A binder for this site must cover a mostly helical surface where nonpolar side chains lie among charged and polar ones. Burying the first kind is generally favorable, but burying the second costs energy unless new partners replace the water. The target is a large ribosomal subunit protein bL12 C-terminal domain-containing protein from Roseiflexus, possibly just one domain of it.

Target: MDSLERERLSTLMKQVHLLERKVDFLLQHLHLEYQEEEPGLMVRPQIEALLKQGKQIEAIKLYRLETGLGLKEAKDAIEKIDKELKGKR

Starting antibody Fv: VH: QVQLQQSGAELVKPGASVKLSCKASGYDFILYSMNWVRQRPEQGLEWIGWIIAYIDLEQYNEKFKGKATLTTDTSSSTAYMQLSRLTSEDSAVYFCARGSRVYPLAYWGQGTLVTVSA VL: DIVMTQSPATLSVTPGDRVSLSCRASQSVDFYLHWYQQKSHESPRLLIKYRNQLASGIPSRFSGSGSGSDFTLSINSVEPEDVGVYYCQNSGYLPLTFGAGTKLELK

Predicted complex (target, then binder):
Amino acid sequence: MDSLERERLSTLMKQVHLLERKVDFLLQHLHLEYQEEEPGLMVRPQIEALLKQGKQIEAIKLYRLETGLGLKEAKDAIEKIDKELKGKR
Amino acid sequence: QVQLQQSGAELVKPGASVKLSCKASGYDFILYSMNWVRQRPEQGLEWIGWIIAYIDLEQYNEKFKGKATLTTDTSSSTAYMQLSRLTSEDSAVYFCARGSRVYPLAYWGQGTLVTVSA
Amino acid sequence: DIVMTQSPATLSVTPGDRVSLSCRASQSVDFYLHWYQQKSHESPRLLIKYRNQLASGIPSRFSGSGSGSDFTLSINSVEPEDVGVYYCQNSGYLPLTFGAGTKLELK
């Protein structure tokens, strides 16, 4: 990772922290509690369709595209979903 | 800001093929699904399939396999649908529509009328 | 394929009326249910996403409710510009499927 990439990462991390604080402030002011959604929920039906077709690699790609998660995290999530689908058969 | 501009009306003979286009602007074309939907006269909407260029993935409604072929040209941000072996039952308005990834179709093109006539 | 059944087929209304449009799925689609409006000679327009979330730019007189296999689109005070056909759409299973539509018209 070159120095430009490290600087961009540091800047992004600071921006994320600032956004988190602003969101927390708004939630407190509005008396709201955020319930964290399961990653990939919006594409879950398409992930399941791909897995039923035996297209695990494609499901991982779609999951990463939607969630922004790394390969290991996405692979683990897809394996869990696949196990759940086979258990419901 | 998101815009989908579809190609003009087509008048074709039975047995022919036609290739419809949908030029996208206002977003990163390869990262979102492009869907195609058919609306025949006095009938509802039928989903044909979708394509996401970034992950080189397309899926079709089984009803349209062999009839429709979805492709993209990422350099021009254009999605294509080829319809083969046209019959009068294929006369319809064909829409392109962008999902977020593959969920609700928030942005629609203006539609392309295809008329199949002897 | 999930069959989406909409009722009534046609609904005649007077501006100011409160109306409800029904959509029933042949099996549970959880919350993966969306509503579209299509006015004469126009493309469909997304109204409600994921059962009850108002799409960007849609007036607050529109709302959605229900879950599983039974869903309702409500318009709490119909305006003349609401004339058109309303479609529900499943995205919980492939293929994506639409209902036959409910036509909303003025008396």

Numbering runs sequentially along each chain. All structures and effects here come from a structure prediction model, and real binding may differ. Each variant is compared with the reference, the best design up to that point. The first reference is the starting Fv, which the model cannot place reliably on the target.

## Variant 1: heavy-chain 52 and 102

Heavy-chain Ile52Val shortens a CDR-H2 side chain, and heavy-chain Val102Asn makes a CDR-H3 position polar. Neither original residue has assignable contacts. Predicted affinity decreases. The binding geometry remains uncertain, so it offers no explanation.

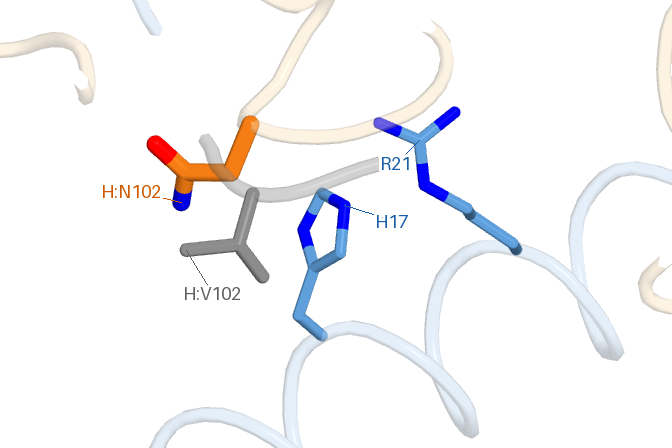
Heavy-chain Val102Asn near target His17 and Arg21, with the old binder overlaid on the new pose (old side chain gray, new orange, target blue). Each close-up shows one of several predicted models, with close polar atoms joined by dashes; the text goes by what most predictions agree on, which may be fewer bonds.

## Variant 2: light-chain 92

Light-chain Gly92Asn adds a side chain to a CDR-L3 position with no known target partner. The calculation disfavors it. There is still no dependable complex, although losing glycine generally restricts a loop's conformations.

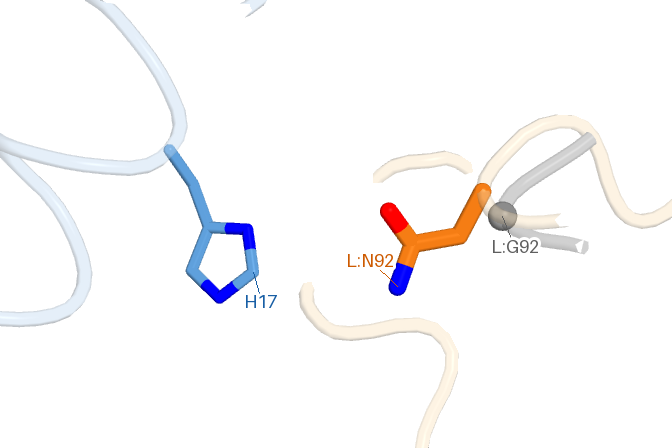
Light-chain Gly92Asn near target His17, with the old binder overlaid on the new pose.

## Variant 3: heavy-chain 101 and 102

Heavy-chain Arg101Tyr and Val102Tyr put adjacent aromatic rings in CDR-H3, whose contacts are undefined. The pair is predicted to be harmful. Tyrosine is common in antibody interfaces, but here it does not settle the placement.

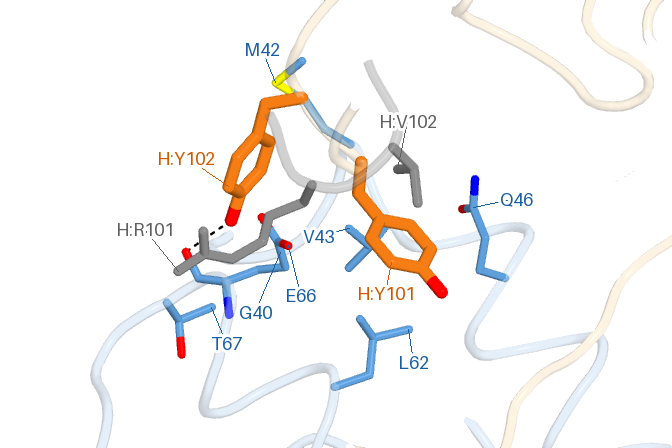
Heavy-chain Arg101Tyr and Val102Tyr near target Met42, Val43, Gln46 and Glu66, with the old binder overlaid on the new pose.

## Variant 4: light-chain 91

Light-chain Ser91Gly removes a CDR-L3 side chain that has no established contacts. Predicted affinity increases, and this variant becomes the reference. The Fv now has a defined position, with Gly91 grazing target Gln46. So faint a contact suggests an indirect benefit, perhaps extra room or backbone freedom.

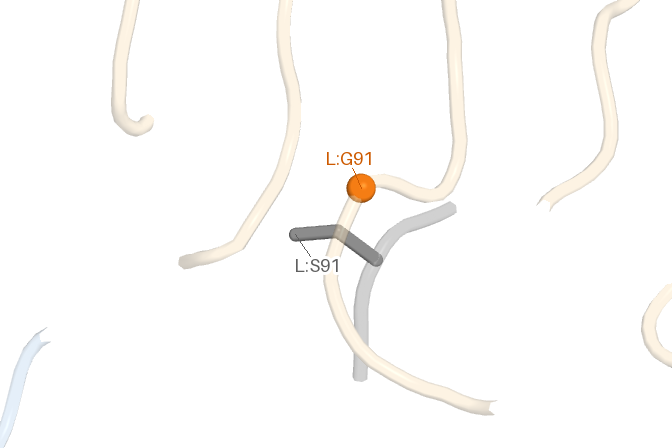
Light-chain Ser91Gly, with no target residue close enough to be drawn.

## Variant 5: heavy-chain 52, light-chain 92

Heavy-chain Ile52His replaces a residue at the edge of target Leu62 and Leu65, while light-chain Gly92Val alters one skimming target Pro45 and Gln46. This variant is disfavored by the calculation, and its placement becomes uncertain. A polar ring beside the leucines or crowding in CDR-L3 could be responsible.

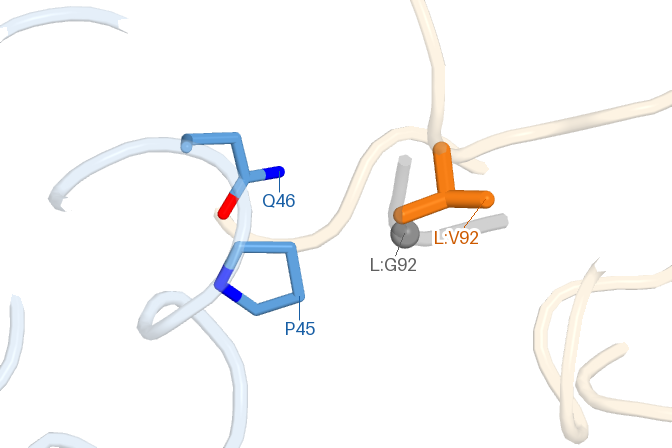
Light-chain Gly92Val beside target Pro45 and Gln46.

## Variant 6: heavy-chain 101, light-chain 32

Heavy-chain Arg101Tyr changes a residue lying against target Glu66. Light-chain Tyr32Ala truncates one that contacts target Met42 and Pro45 and hydrogen-bonds to the Leu41 backbone. Predicted affinity decreases sharply, and no reliable complex emerges. Losing either the positive charge or the hydrogen-bonding ring could plausibly contribute.

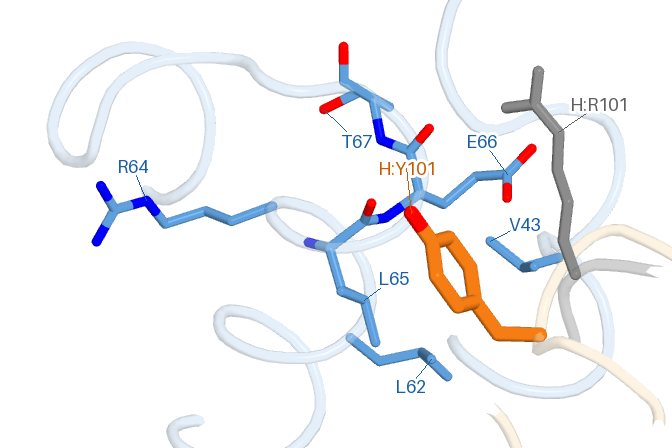
Heavy-chain Arg101Tyr near target Val43, Leu65 and Glu66, with the variant overlaid on the earlier pose.

## Variant 7: heavy-chain 57 and 103

Heavy-chain Leu57Val shortens a side chain resting on target Leu50 and Glu58, and heavy-chain Tyr103Phe removes the hydroxyl from a ring against target Gln46. The combination is predicted to be helpful and is carried forward.

Both positions keep their partners, and Val57 adds target Lys61. Elsewhere in the heavy chain, the Ile55 backbone hydrogen-bonds to target Lys61, Arg101 reaches target Val43, and Val102 meets target Leu62. The loops appear to seat more closely, though neither mutation can be credited alone.

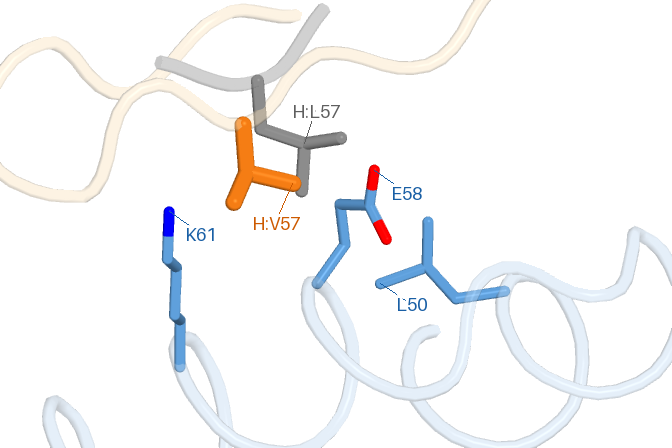
Heavy-chain Leu57Val with target Leu50, Glu58 and Lys61.

## Variant 8: heavy-chain 52, light-chain 92

Heavy-chain Ile52Phe enlarges a residue touching target Leu65, and light-chain Gly92Glu introduces charge at the margin of target Pro45 and Gln46. The calculation strongly disfavors the pair and no longer settles on an orientation. Either position may lack room for the larger side chain.

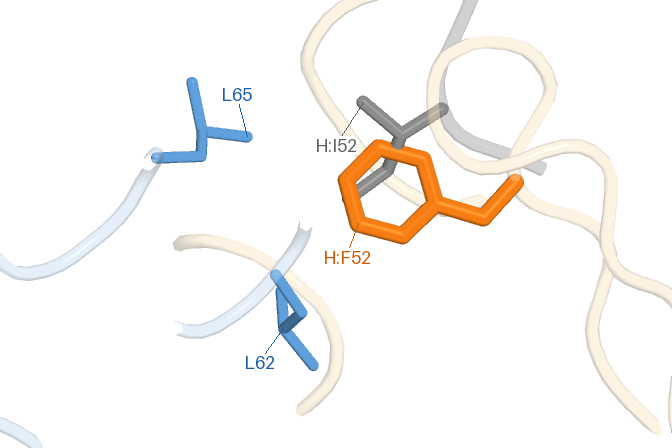
Heavy-chain Ile52Phe beside target Leu62 and Leu65.

## Variant 9: heavy-chain 55

Heavy-chain Ile55Tyr replaces a residue nestled against target Lys61, Leu62 and Leu65, with a backbone hydrogen bond to Lys61. This single mutation is predicted to be very harmful. The docking becomes unreliable, probably because a long, rigid ring cannot fit where the compact isoleucine sits.

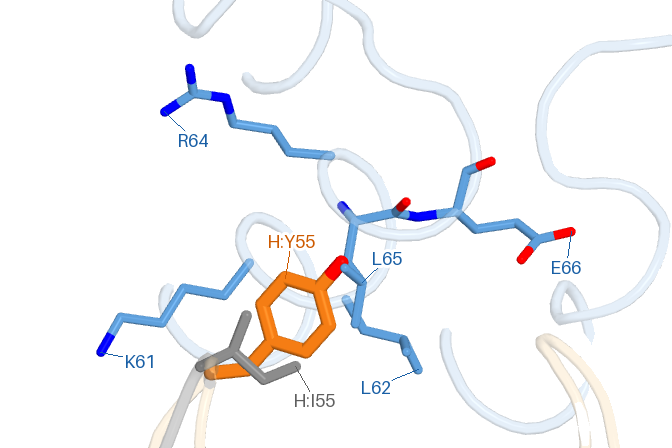
Heavy-chain Ile55Tyr near target Lys61, Leu62 and Leu65, with the variant overlaid on the earlier pose.

## Variant 10: heavy-chain 55 and 101

Heavy-chain Ile55Val trims that same isoleucine. Heavy-chain Arg101Pro removes a side chain that lies along target Val43 and Leu65 and forms a salt bridge with Glu66. Predicted affinity decreases.

Val55 touches target Glu58, Lys61 and Leu62 but lacks the backbone hydrogen bond, and Pro101 only brushes target Leu65. Heavy-chain Leu31 gains contact with target Leu65, while heavy-chain Ile52 and Val57 lose contacts. The missing polar bonds and looser CDR-H2 fit are likely costs.

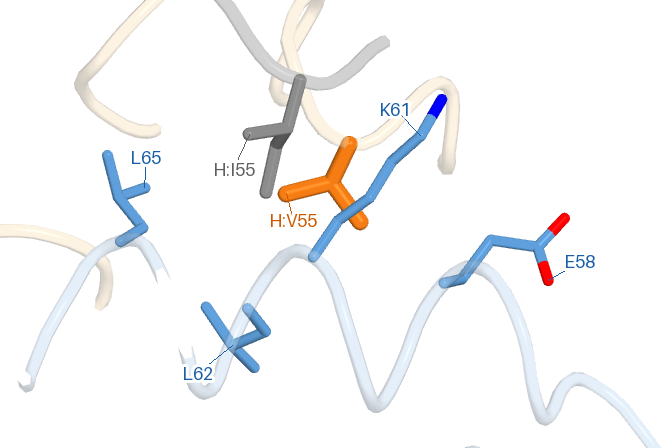
Heavy-chain Ile55Val with target Glu58, Lys61, Leu62 and Leu65.

## Variant 11: heavy-chain 57, light-chain 92

Heavy-chain Val57His puts a polar ring where valine meets target Leu50, Glu58 and Lys61. It accompanies light-chain Gly92Val, at the fringe of target Pro45 and Gln46. A large decrease in predicted affinity follows, with no trustworthy geometry. Histidine may suit Leu50 poorly, but Gly92Val also appeared in an earlier disfavored variant.

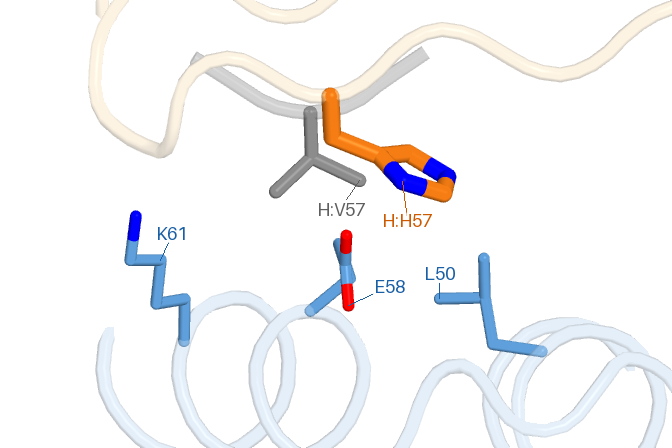
Heavy-chain Val57His near target Leu50, Glu58 and Lys61, with the variant overlaid on the earlier pose.

## Variant 12: heavy-chain 103

Heavy-chain Phe103Leu exchanges the ring against target Gln46 for an aliphatic group. The mutation is predicted to be harmless but offers no clear gain, so phenylalanine stays. Leu103 makes only marginal contact with Gln46, while heavy-chain Gln59 reaches target Leu50. An aromatic ring seems dispensable here.

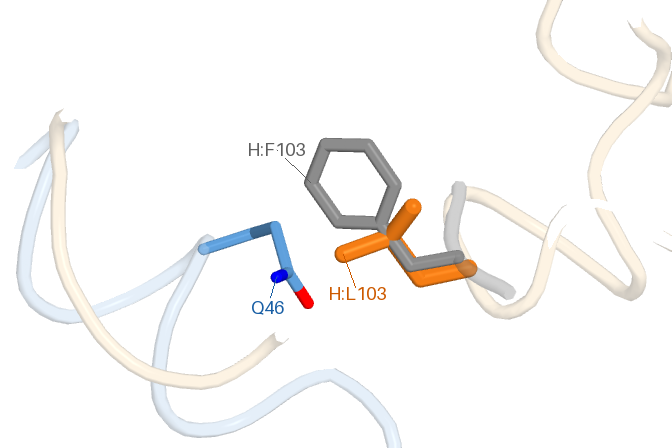
Heavy-chain Phe103Leu beside target Gln46.

## Variant 13: heavy-chain 101, light-chain 92

Heavy-chain Arg101Asn shortens and neutralizes the salt-bridge partner of target Glu66, and light-chain Gly92Phe adds a ring near target Pro45 and Gln46. The variant is strongly disfavored by the calculation.

Asn101 hydrogen-bonds to Glu66, and Phe92 rests on Pro45. However, light-chain Tyr93 leaves Pro45, and a backbone hydrogen bond from light-chain Gly91 to Gln46 disappears. The new contacts apparently cannot repay the lost charge pair and disturbed loop.

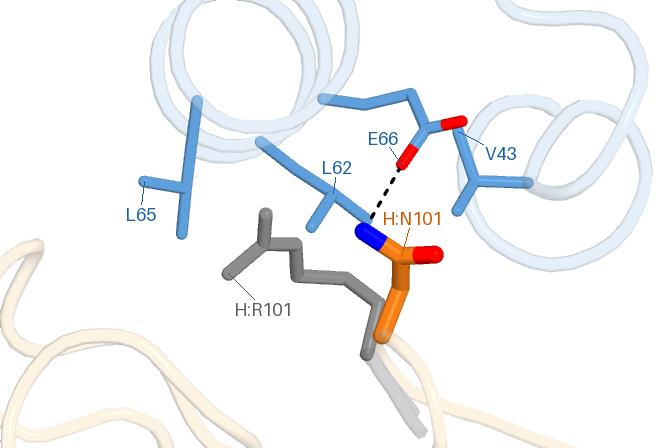
Heavy-chain Arg101Asn with target Val43, Leu62, Leu65 and Glu66.

## Variant 14: heavy-chain 101

Heavy-chain Arg101Met substitutes a long, neutral side chain for the arginine spanning target Val43, Leu65 and Glu66. Predicted affinity decreases greatly. Methionine touches the same residues but cannot form the salt bridge, and heavy-chain Val102 loses target Leu62. This isolated mutation points to arginine's charge as important, consistent with every other replacement tried here.

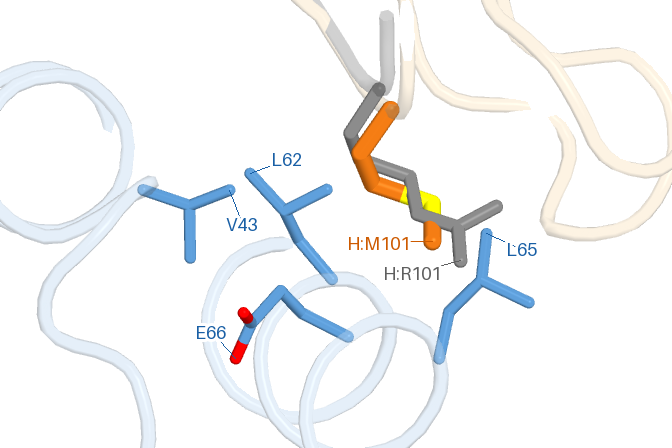
Heavy-chain Arg101Met with target Val43, Leu62, Leu65 and Glu66.

## Variant 15: heavy-chain 31 and 57, light-chain 93

Heavy-chain Leu31Pro alters a residue grazing target Leu65, heavy-chain Val57Lys one against target Leu50, Glu58 and Lys61, and light-chain Tyr93Glu one against target Pro45. Together they are predicted to be very harmful, leaving the complex unresolved. Charges beside nonpolar surfaces may be costly, and proline could distort CDR-H1.

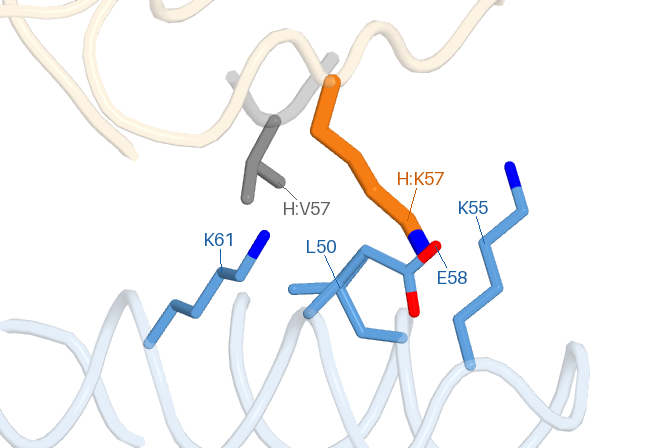
Heavy-chain Val57Lys near target Leu50, Lys55, Glu58 and Lys61, with the variant overlaid on the earlier pose.

## Variant 16: light-chain 31 and 50

Light-chain Phe31Ile replaces a ring contacting target Leu41 and Met42, and light-chain Tyr50Pro replaces another on Met42. The calculation favors this variant, making it the reference.

Ile31 keeps Leu41 and Pro50 keeps Met42. Heavy-chain Gln59 gains contact with target Leu50, and heavy-chain Arg101 lies closer against target Glu66. Heavy-chain Val57 leaves target Lys61, and light-chain Gly91 loses its hydrogen bond. Compact nonpolar groups may fit this patch better, though their separate effects are unknown.

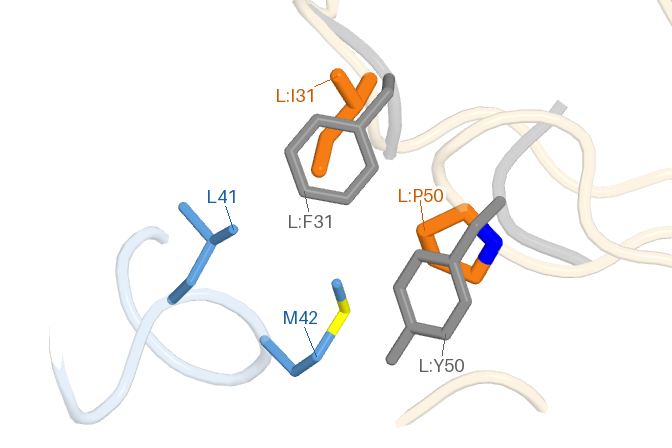
Light-chain Phe31Ile and Tyr50Pro with target Leu41 and Met42.

## Variant 17: heavy-chain 102, light-chain 30 and 93

Heavy-chain Val102Gly removes a side chain touching target Gln46 and Leu62. Light-chain Asp30Ser changes a residue with no persistent target contact, and light-chain Tyr93His changes one against target Pro45. Predicted affinity increases, and all three mutations are retained.

The Gly102 backbone hydrogen-bonds to Gln46, Ser30 still has no steady partner, and His93 just reaches target Lys52. Heavy-chain Leu31, Trp50 and Tyr54 gain contacts with target Leu65, Gln46 and Lys61, respectively, while heavy-chain Ile52 and Ile55 withdraw from the Leu62/Leu65 patch. Glycine may let CDR-H3 approach more closely, but its contribution is not isolated.

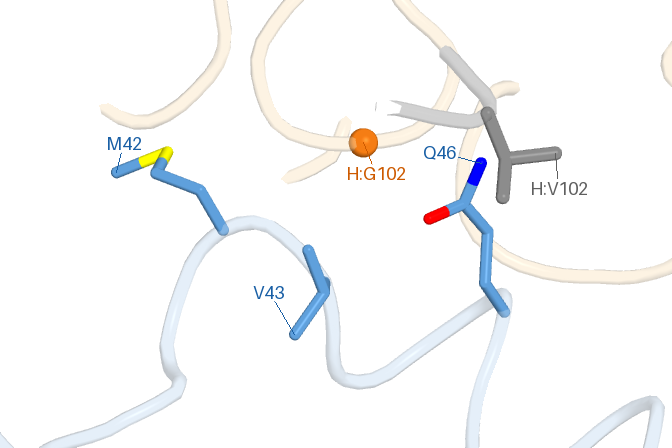
Heavy-chain Val102Gly near target Met42, Val43 and Gln46, with the old binder overlaid on the new pose.

## Variant 18: heavy-chain 31 and 57, light-chain 32

Heavy-chain Leu31Phe enlarges a residue on target Leu65, and heavy-chain Val57Ser shrinks one against target Leu50, Lys55 and Glu58. Light-chain Tyr32Leu removes the ring that covers target Leu41 and Pro45 and hydrogen-bonds to the Leu41 backbone. The calculation strongly disfavors the set.

Phe31 keeps Leu65, but Ser57 and Leu32 make only glancing contacts, and the tyrosine's hydrogen bond is gone. Heavy-chain Gln59 and Gly102 also lose hydrogen bonds to target Ala49 and Gln46, suggesting that the whole interface loosens.

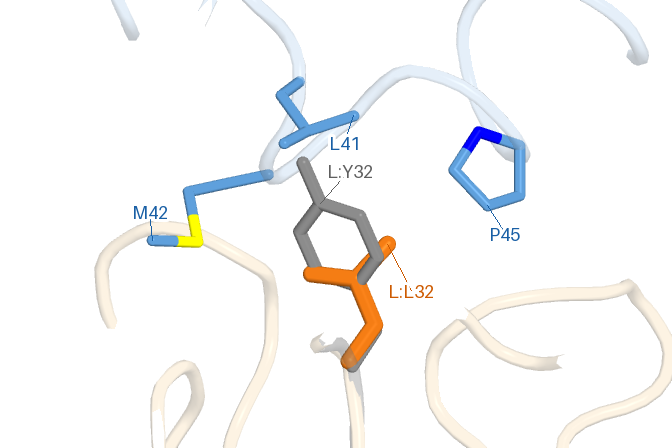
Light-chain Tyr32Leu near target Leu41, Met42 and Pro45, with the old binder overlaid on the new pose.

## The resulting design

Variant 17 is the best overall, with a confidently modelled interface and much higher predicted affinity than the start. It carries heavy-chain Leu57Val, Val102Gly and Tyr103Phe, and light-chain Asp30Ser, Phe31Ile, Tyr50Pro, Ser91Gly and Tyr93His.

Final Fv: VH: QVQLQQSGAELVKPGASVKLSCKASGYDFILYSMNWVRQRPEQGLEWIGWIIAYIDVEQYNEKFKGKATLTTDTSSSTAYMQLSRLTSEDSAVYFCARGSRGFPLAYWGQGTLVTVSA VL: DIVMTQSPATLSVTPGDRVSLSCRASQSVSIYLHWYQQKSHESPRLLIKPRNQLASGIPSRFSGSGSGSDFTLSINSVEPEDVGVYYCQNGGHLPLTFGAGTKLELK

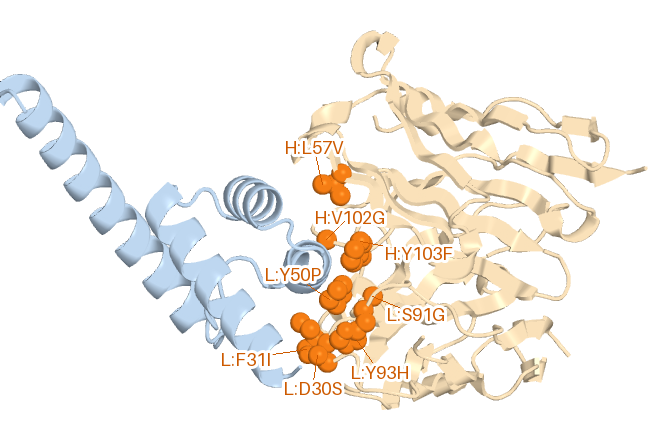
The final complex, with the target pale blue, the binder pale orange and side chains that differ from the start as orange spheres.

In the heavy chain, the predictions favor arginine at 101, forming salt bridges with target Glu37 and Glu66, and compact, branched nonpolar residues at 55 and 57 against target Leu50 and Glu58. Gly102 offers its backbone to target Gln46, beside Trp50 and a nonpolar residue at 103. Tyr54 and Gln59, never varied, supply hydrogen bonds to target Lys61, Ala49 and Gln53.

In the light chain, they favor Tyr32 hydrogen-bonded to the target Leu41 backbone, compact nonpolar residues at 31 and 50 over target Leu41 and Met42, and glycines at 91 and 92.

The clearest things to avoid are neutralizing heavy-chain 101 and placing a bulky ring at heavy-chain 55. On evidence drawn mostly from combined mutations, the predictions also disfavor rings at heavy-chain 52, polar residues at heavy-chain 57, loss of light-chain Tyr32 and added bulk at light-chain 92.